Scientist: A phenylalanine sits on a helix of our target, a bacterial NAD(P)H-hydrate dehydratase, with several binder side chains gathered around it. The target sequence is: MGPGLGLHRYELVKTCLQSKWPLVLDADALTLLAEHSAECESLLKARESTPTVLTPHPKEAARLLGTSVEEVESDRFAAVQKLSERFHCYLVLKGKGTCIRGPKGPTFVISQGDSGLAKGGSGDLLSGILGAILLQGMTAQQAILLSVYLHGRASELLTQRTGTARSSLPSEIACELSTALKELEP

The starting design, a 65-residue minibinder, is: MSRRERYVVRILKRLLSELFPTVEDLEFLSRYGHFDTWSFRSNDEDYKVTVNVKRGRIIIIKQLN

Computed backbone of the complex, before any changes:
């Protein structure tokens, strides 16, 4: 079960990196990126204007940086700057006060979210929201900021309705996205 | 200082202290509907924050340098 399985999945990631499509890389894709970082840096640089978004949580970010989770958490602004510049991409460093930075900055913080986002499948929901909004007629920065806000706020709205974040499911969080969007109207 | 400004200052000091080691020089910049934009400093870095005053929640924080 060694490198052969990882190599097959890495070839799929590499094929995606060579495409013309906007990409969202999460979970196992981030692990493969860390294992093949020199080649992936070159491939990401070649994508130039095509948006690539990495959505690590702190442990994944630490793996990408070759450092500890503690060091990432001690200066999350430095972590997103290093990653976005090294990989020529948009970074979403998940956590309390999610940090978002493109290849040239600036850095943004979105504070929406609660422990309901810690459930399995929450990252898949965020990736789906990102994919949908990145295909619309706004800048990549705007799309990413909106996606992260809506995801976190939808979880808060569900918690407010149910009285607890403990039972939140990604499908229930998704049902709150339209309400979260409506709250942004003046 | 108006009632809205006192309310927003209290909210921002509480919420921003959860995210930043220090919060200094909090200053009102602009208003659009129920959204305020304020500036502040933390550890020699400058930031803008947009807050939904109606709901008492931070929308977005931008590092300025």
């Amino acid at each position: 079960m060694g490198p052969g399985l990882g190599l097959h999945r890495y070839e799929l990631v590499k094929t995606c990196l060579q495409s013309k499509w906007p990409l969202v890389l999460d979970a196992d894709a981030l692990t493969l990126l860390a294992e093949h970082s020199a080649e992936c840096e070159s491939l990401l640089k070649a994508r130039e204007s095509t948006p690539t978004v990495l959505t690590p949580h702190p442990k994944e970010a630490a793996r990408l940086l070759g450092t500890s989770v503690e060091e990432v958490e001690s200066d999350r602004f430095a972590a997103v700057q290093k990653l976005s510049e090294r990989f020529h991409c948009y970074l979403v460093l998940k956590g309390k006060g999610t940090c978002i930075r493109g290849p040239k900055g600036p850095t943004f913080v979105i504070s929406q979210g609660d422990s309901g986002l810690a459930k399995g499948g929450s990252g898949d929901l965020l990736s789906g929201i990102l994919g949908a909004i990145l295909l619309q007629g706004m800048t990549a920065q705007q799309a990413i900021l909106l996606s992260v806000y809506l995801h976190g706020r939808a979880s808060e709205l569900l918690t407010q309705r149910t009285g607890t974040a403990r039972s939140s499911l990604p499908s229930e969080i998704a049902c709150e996205l339209s309400t979260a969007l409506k709250e942004l109207e003046p | 200082m108006s009632r809205r400004e006192r309310y927003v200052v209290r909210i921002l000091k509480r919420l921003l202290s959860e995210l930043f080691p220090t919060v200094e020089d909090l200053e009102f910049l602009s208003r659009y509907g129920h959204f305020d934009t304020w500036s502040f400093r933390s550890n020699d870095e400058d930031y803008k924050v947009t807050v939904n005053v109606k709901r008492g929640r931070i929308i977005i924080i931008k590092q300025l340098n």

What does the rest of the site look like?

Colleague: Besides that residue, F77, the target offers a strand from T107 to I110, which pairs with the binder's fourth strand. Nearby are a loop carrying K96, a helical surface with Y149, R153 and E156, and the tail from E183 to P186. All the structures and effects on binding we discuss are a model's predictions, presumably reasonable guesses, and none is measured.

Scientist: Take the binder edit Y47->I. This tyrosine, on the third strand, rests against the target's F77. What happens?

Colleague: The predicted effect is strongly negative, so the starting design stays as the template, the best version so far. The mutant has no reliable bound arrangement. Isoleucine is hydrophobic too, but a short, branched side chain probably cannot replace a broad ring against F77.

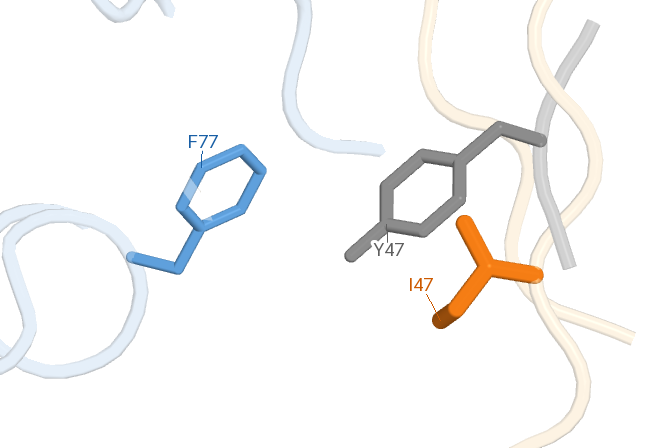
The Y47->I edit beside target F77, with the old side chain in gray, the new one in orange and target residues in blue. Only one of the repeated predictions is pictured each time, with dashes for its possible hydrogen bonds; only those that persist from model to model count as bonds in the text.

Scientist: What about E18->N/Q63->F? E18, on the binder's helix, grazes the target's K96. Q63, on the fourth strand, lies against target F77 and T107 and shares a backbone hydrogen bond with T107.

Colleague: Together they have a large negative predicted effect, and both are dropped. The model cannot place this mutant with confidence. A rigid ring might crowd F77, or losing the negative charge near K96 might matter, but I cannot separate the two.

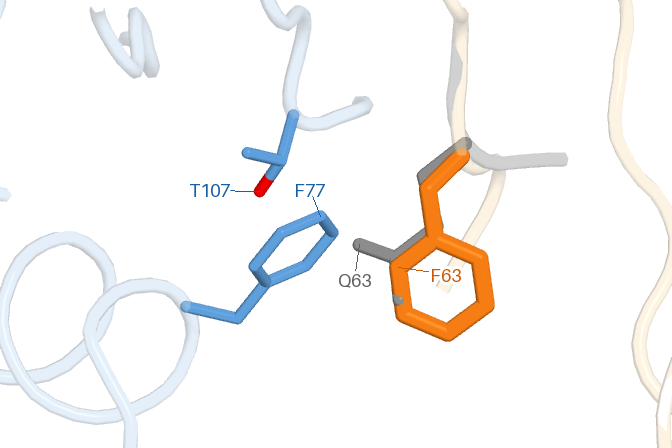
The Q63->F edit with target F77 and T107.

Scientist: And Y47->R/R57->Y? Besides changing the ring beside F77, this replaces a fourth-strand arginine that forms a salt bridge with target E156 while touching the like-charged R153.

Colleague: The prediction is strongly negative, and the template is unchanged. No trustworthy complex emerges. Any relief from repulsion by R153 comes at the price of the salt bridge. Removing the ring at binder position 47 could be enough to explain the result, so this says little about R57 alone.

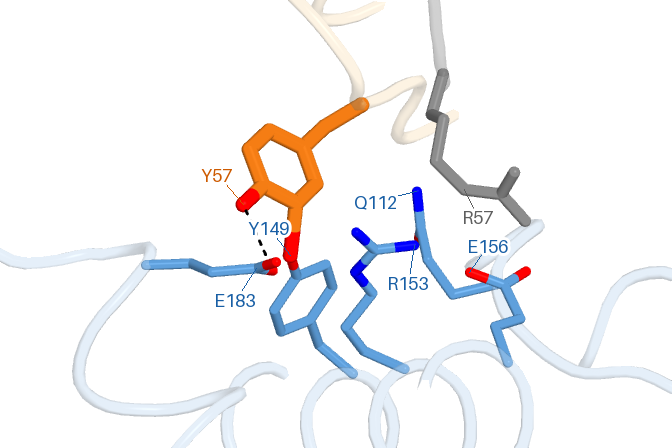
The R57->Y edit among target Q112, Y149, R153, E156 and E183.

Scientist: In the binder's fourth strand, I60 nestles against target F108, I110 and L145. How does I60->V fare?

Colleague: Its predicted effect is positive, and this mutant becomes the template. Valine keeps F108 and I110 but no longer reaches L145. It retains the beta-branched shape that suits a strand and may settle more easily here, though the contacts alone do not explain the gain.

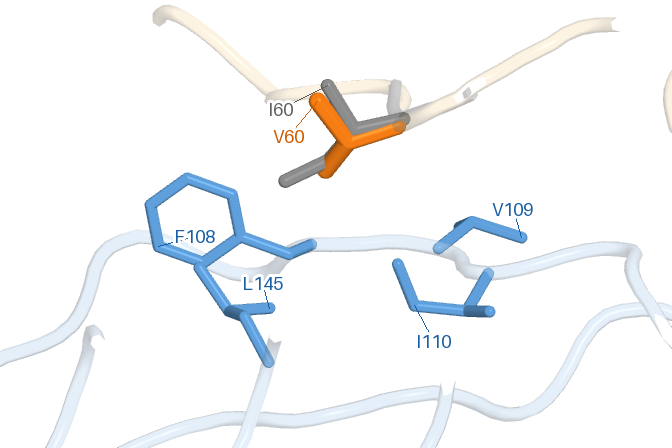
The I60->V edit with target F108, V109, I110 and L145.

Scientist: Next door, the binder's I61 both leans on target V109 and hydrogen-bonds to it, backbone to backbone. What does I61->L do?

Colleague: It has a large negative effect in the prediction, so isoleucine stays. Leucine makes the same kinds of contact with V109, which leaves no obvious cause. My inference is that shape matters: isoleucine branches next to the backbone and favors an extended strand more than leucine does.

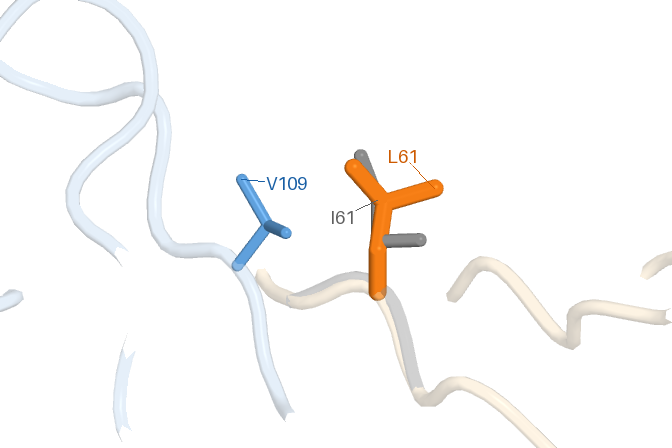
The I61->L edit against target V109.

Scientist: Consider R55->Y/Q63->R. The binder's R55, in a loop, lies against target E183 and forms a salt bridge with it. Q63 still touches F77 and T107.

Colleague: The pair comes out positive in the prediction, and both edits enter the template. Y55 stays against E183 without the salt bridge, while R63 preserves the glutamine's contacts, including the backbone bond. Tyrosine may provide a useful flat surface, and arginine can lie along an aromatic ring such as F77, but neither edit can take the credit alone.

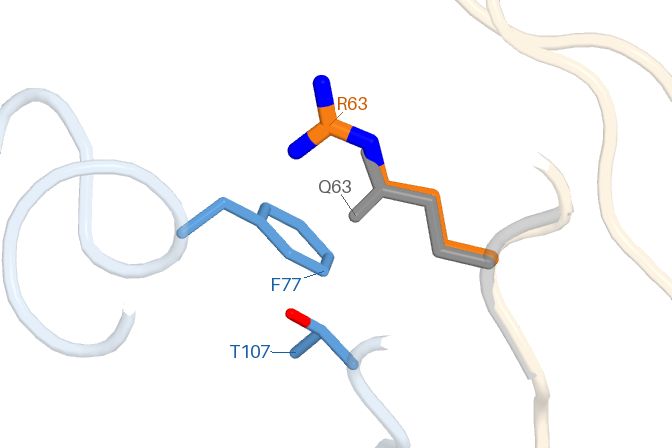
The Q63->R edit beside target F77 and T107.

Scientist: F20, in the loop after the binder's helix, also meets the target's F77. What comes of F20->M?

Colleague: A negative predicted effect, so we keep phenylalanine. Methionine finds no lasting contact with the target, although the binder's L19 picks up target S111. A flexible chain seems a poor substitute for a ring at this edge of F77.

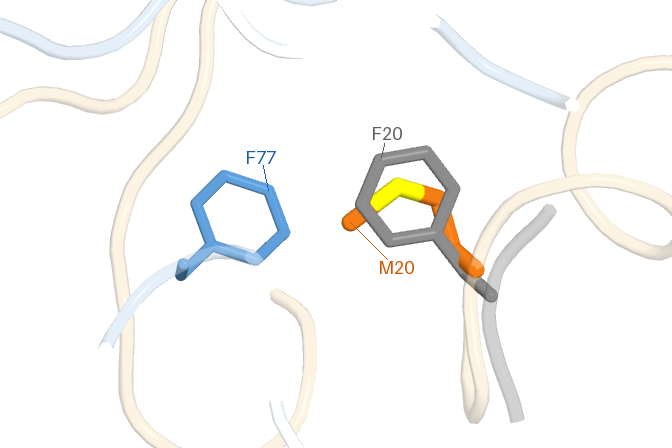
The F20->M edit near target F77.

Scientist: On the binder's first strand, Y32 rests on P186, the target's last residue. How about Y32->D?

Colleague: The predicted effect is neutral, and the template keeps Y32. Aspartate has no stable contact with the target. Aromatic rings often pack well on proline, but this pairing at the end of the chain appears to contribute little.

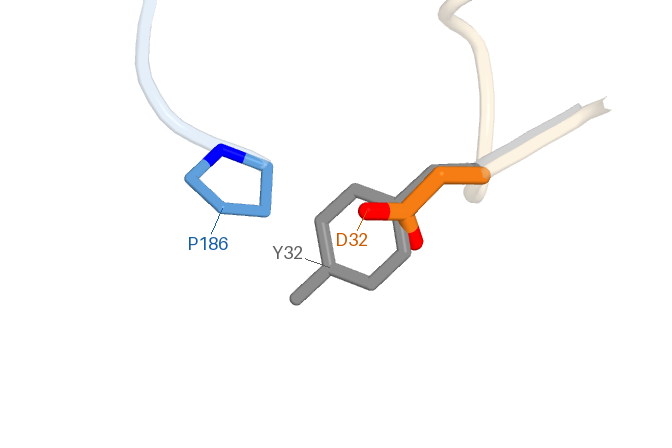
The Y32->D edit near target P186.

Scientist: The binder's H34 sits in a nearby loop and only brushes P186 in this template. Does H34->N change anything?

Colleague: The prediction is essentially unchanged, and histidine remains. Asparagine brushes the proline just as lightly. The position is probably peripheral enough for either polar side chain to serve.

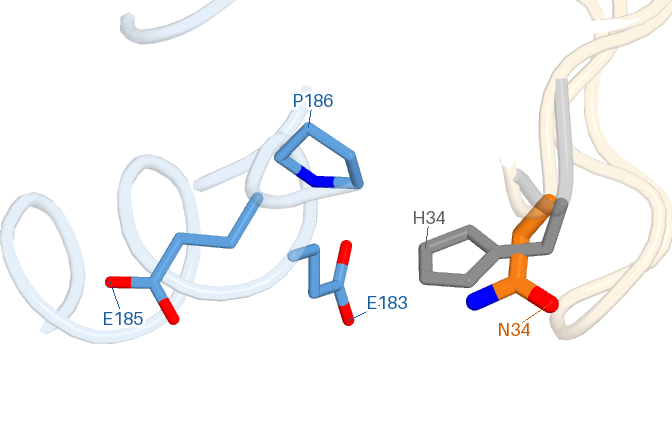
The H34->N edit with target E183, E185 and P186.

Scientist: Back on the binder's helix, L19 lies against the target's K96. What is expected of L19->M?

Colleague: The expected effect is negative, and the edit is left behind. Methionine touches target S111 instead of K96. Leucine plausibly covers the hydrocarbon part of the lysine side chain, and the small, polar serine offers less in exchange.

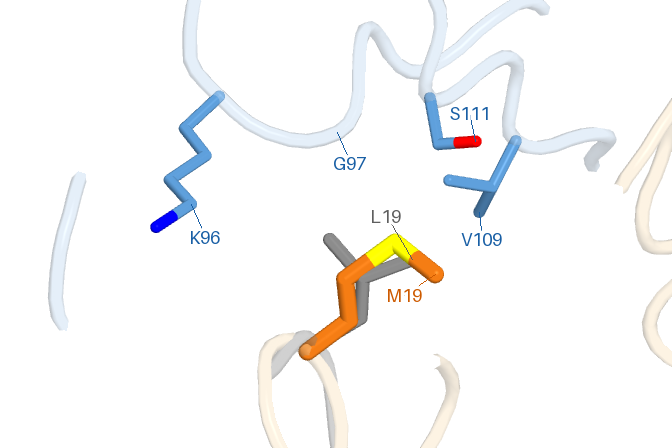
The L19->M edit among target K96, G97, V109 and S111.

Scientist: A turn earlier in that helix, L15 has no persistent contact with the target. What about L15->E?

Colleague: Here the predicted effect is positive, and E15 joins the template. It only skims target S111, but the binder's E18 now forms a salt bridge with K96. Binder R57 also stops pressing on target R153, though their charges remain close. The benefit may be indirect, through a small shift in how the binder sits or extra negative charge in the region of K96.

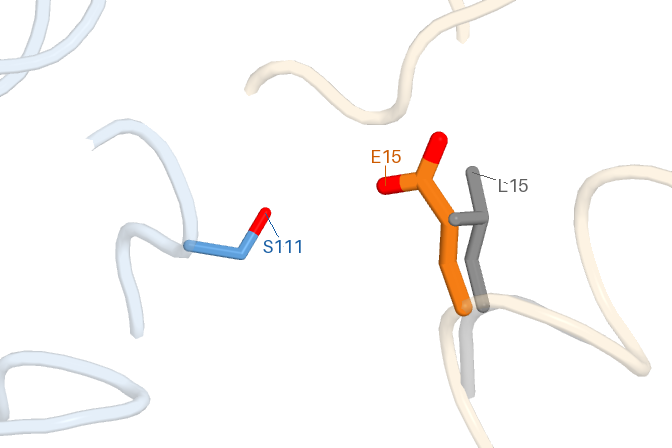
The L15->E edit near target S111.

Scientist: Then take E18->D/R63->Q. It shortens the binder acid paired with K96 and restores glutamine where arginine touches F77 and T107.

Colleague: The net predicted effect is neutral, so E18 and R63 stay. D18 touches K96 without a salt bridge, and Q63 keeps the packing and the backbone bond. Unless the edits offset each other, neither that salt bridge nor the arginine is essential. This hints that Y55 helped in the earlier pair, without establishing it.

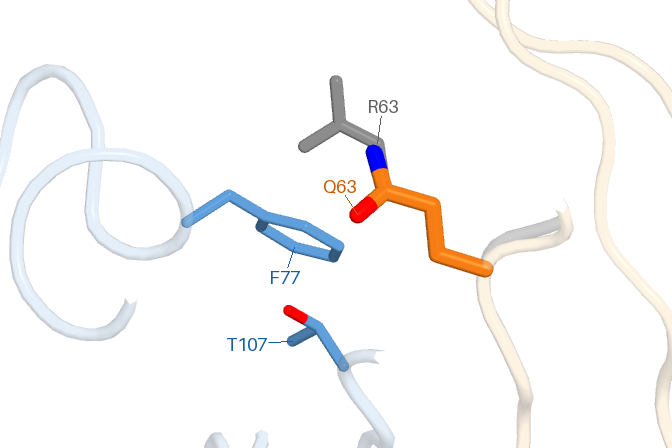
The R63->Q edit with target F77 and T107.

Scientist: Y47->F removes just the hydroxyl from the binder's tyrosine on F77. How does that mutant do?

Colleague: The effect is predicted to be negative, so tyrosine is retained. F47 still meets F77, but the binder's helix changes partners. E18 and L19 lose target K96, L19 moves onto target R76 and F77, and L16 reaches target S111. The hydroxyl may help set this arrangement, though it shows no hydrogen bond to the target. The loss is milder than with isoleucine, consistent with the ring also mattering.

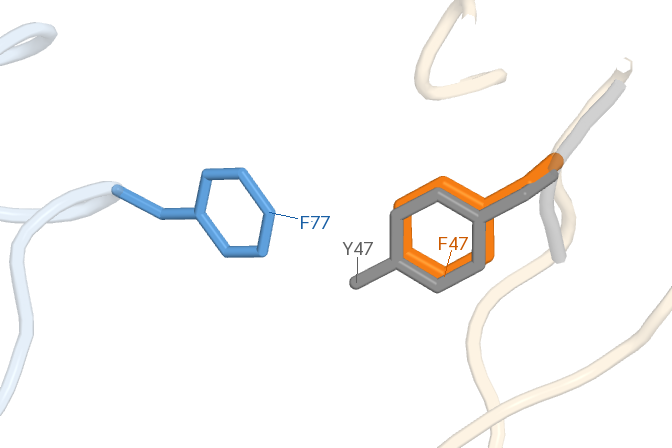
The Y47->F edit against target F77.

Scientist: The binder's V60 touches target F108 and I110. What does reverting it with V60->I do in the present template?

Colleague: It makes no appreciable predicted difference, and valine stays. Isoleucine regains the contact with target L145 to no clear benefit. Valine's earlier advantage therefore seems to depend on the surrounding sequence, and either residue fits here.

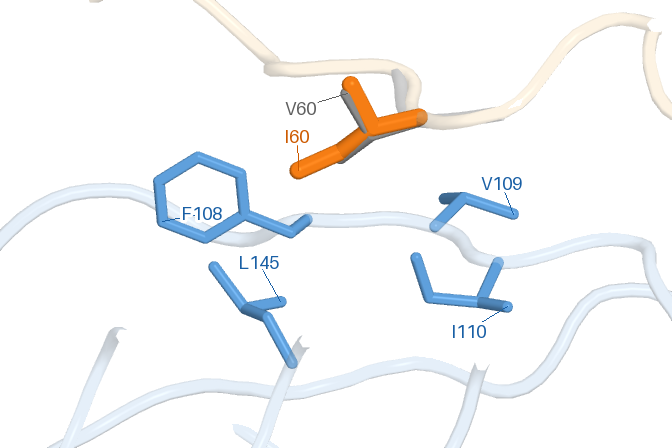
The V60->I edit with target F108, V109, I110 and L145.

Scientist: In the same binder strand, I58 makes a hydrogen bond through its backbone to target Q112. And I58->V?

Colleague: That is neutral in the prediction, so the template keeps isoleucine. Valine preserves the bond, and the binder's R57 gains a contact with Q112. Because the interaction uses the backbone, trimming the side chain probably costs little.

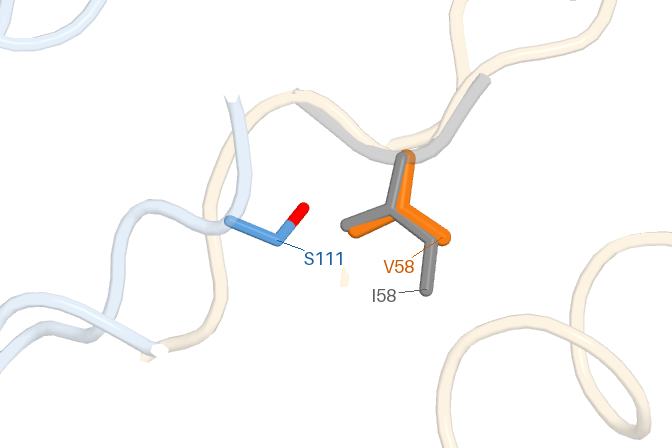
The I58->V edit near target S111.

Scientist: Which design is best overall?

Colleague: The one carrying L15->E/R55->Y/I60->V/Q63->R. Its predicted gain over the start is large, and its interface is modelled with confidence. The sequence is: MSRRERYVVRILKRELSELFPTVEDLEFLSRYGHFDTWSFRSNDEDYKVTVNVKYGRIIVIKRLN

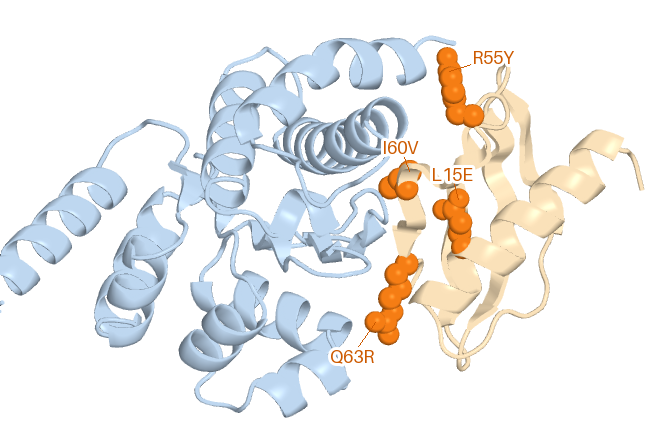
The final complex, with the target in pale blue, the binder in pale orange and the side chains that differ from the start as orange spheres.

Scientist: So what does this target want from a binder?

Colleague: The predictions favor a strand paired with the target's T107 and V109, with isoleucine at binder position 61 and valine or isoleucine at 58 and 60. Position 63 accommodates a flexible polar residue, arginine or glutamine. Target F77 is best served by rings, specifically the binder's F20 and Y47. Near target K96, the favored helix has leucine at 19, glutamate at 15 and an acid at 18.

The best design also sets Y55 against target E183, R57 against E156, and I59 against Y149 and L184, though their individual contributions are unresolved. Binder positions 32 and 34, by the target's tail, look tolerant. The predictions argue against giving up either ring at F77, and against swaps that merely look conservative: leucine at 61, methionine at 19 or phenylalanine at 47.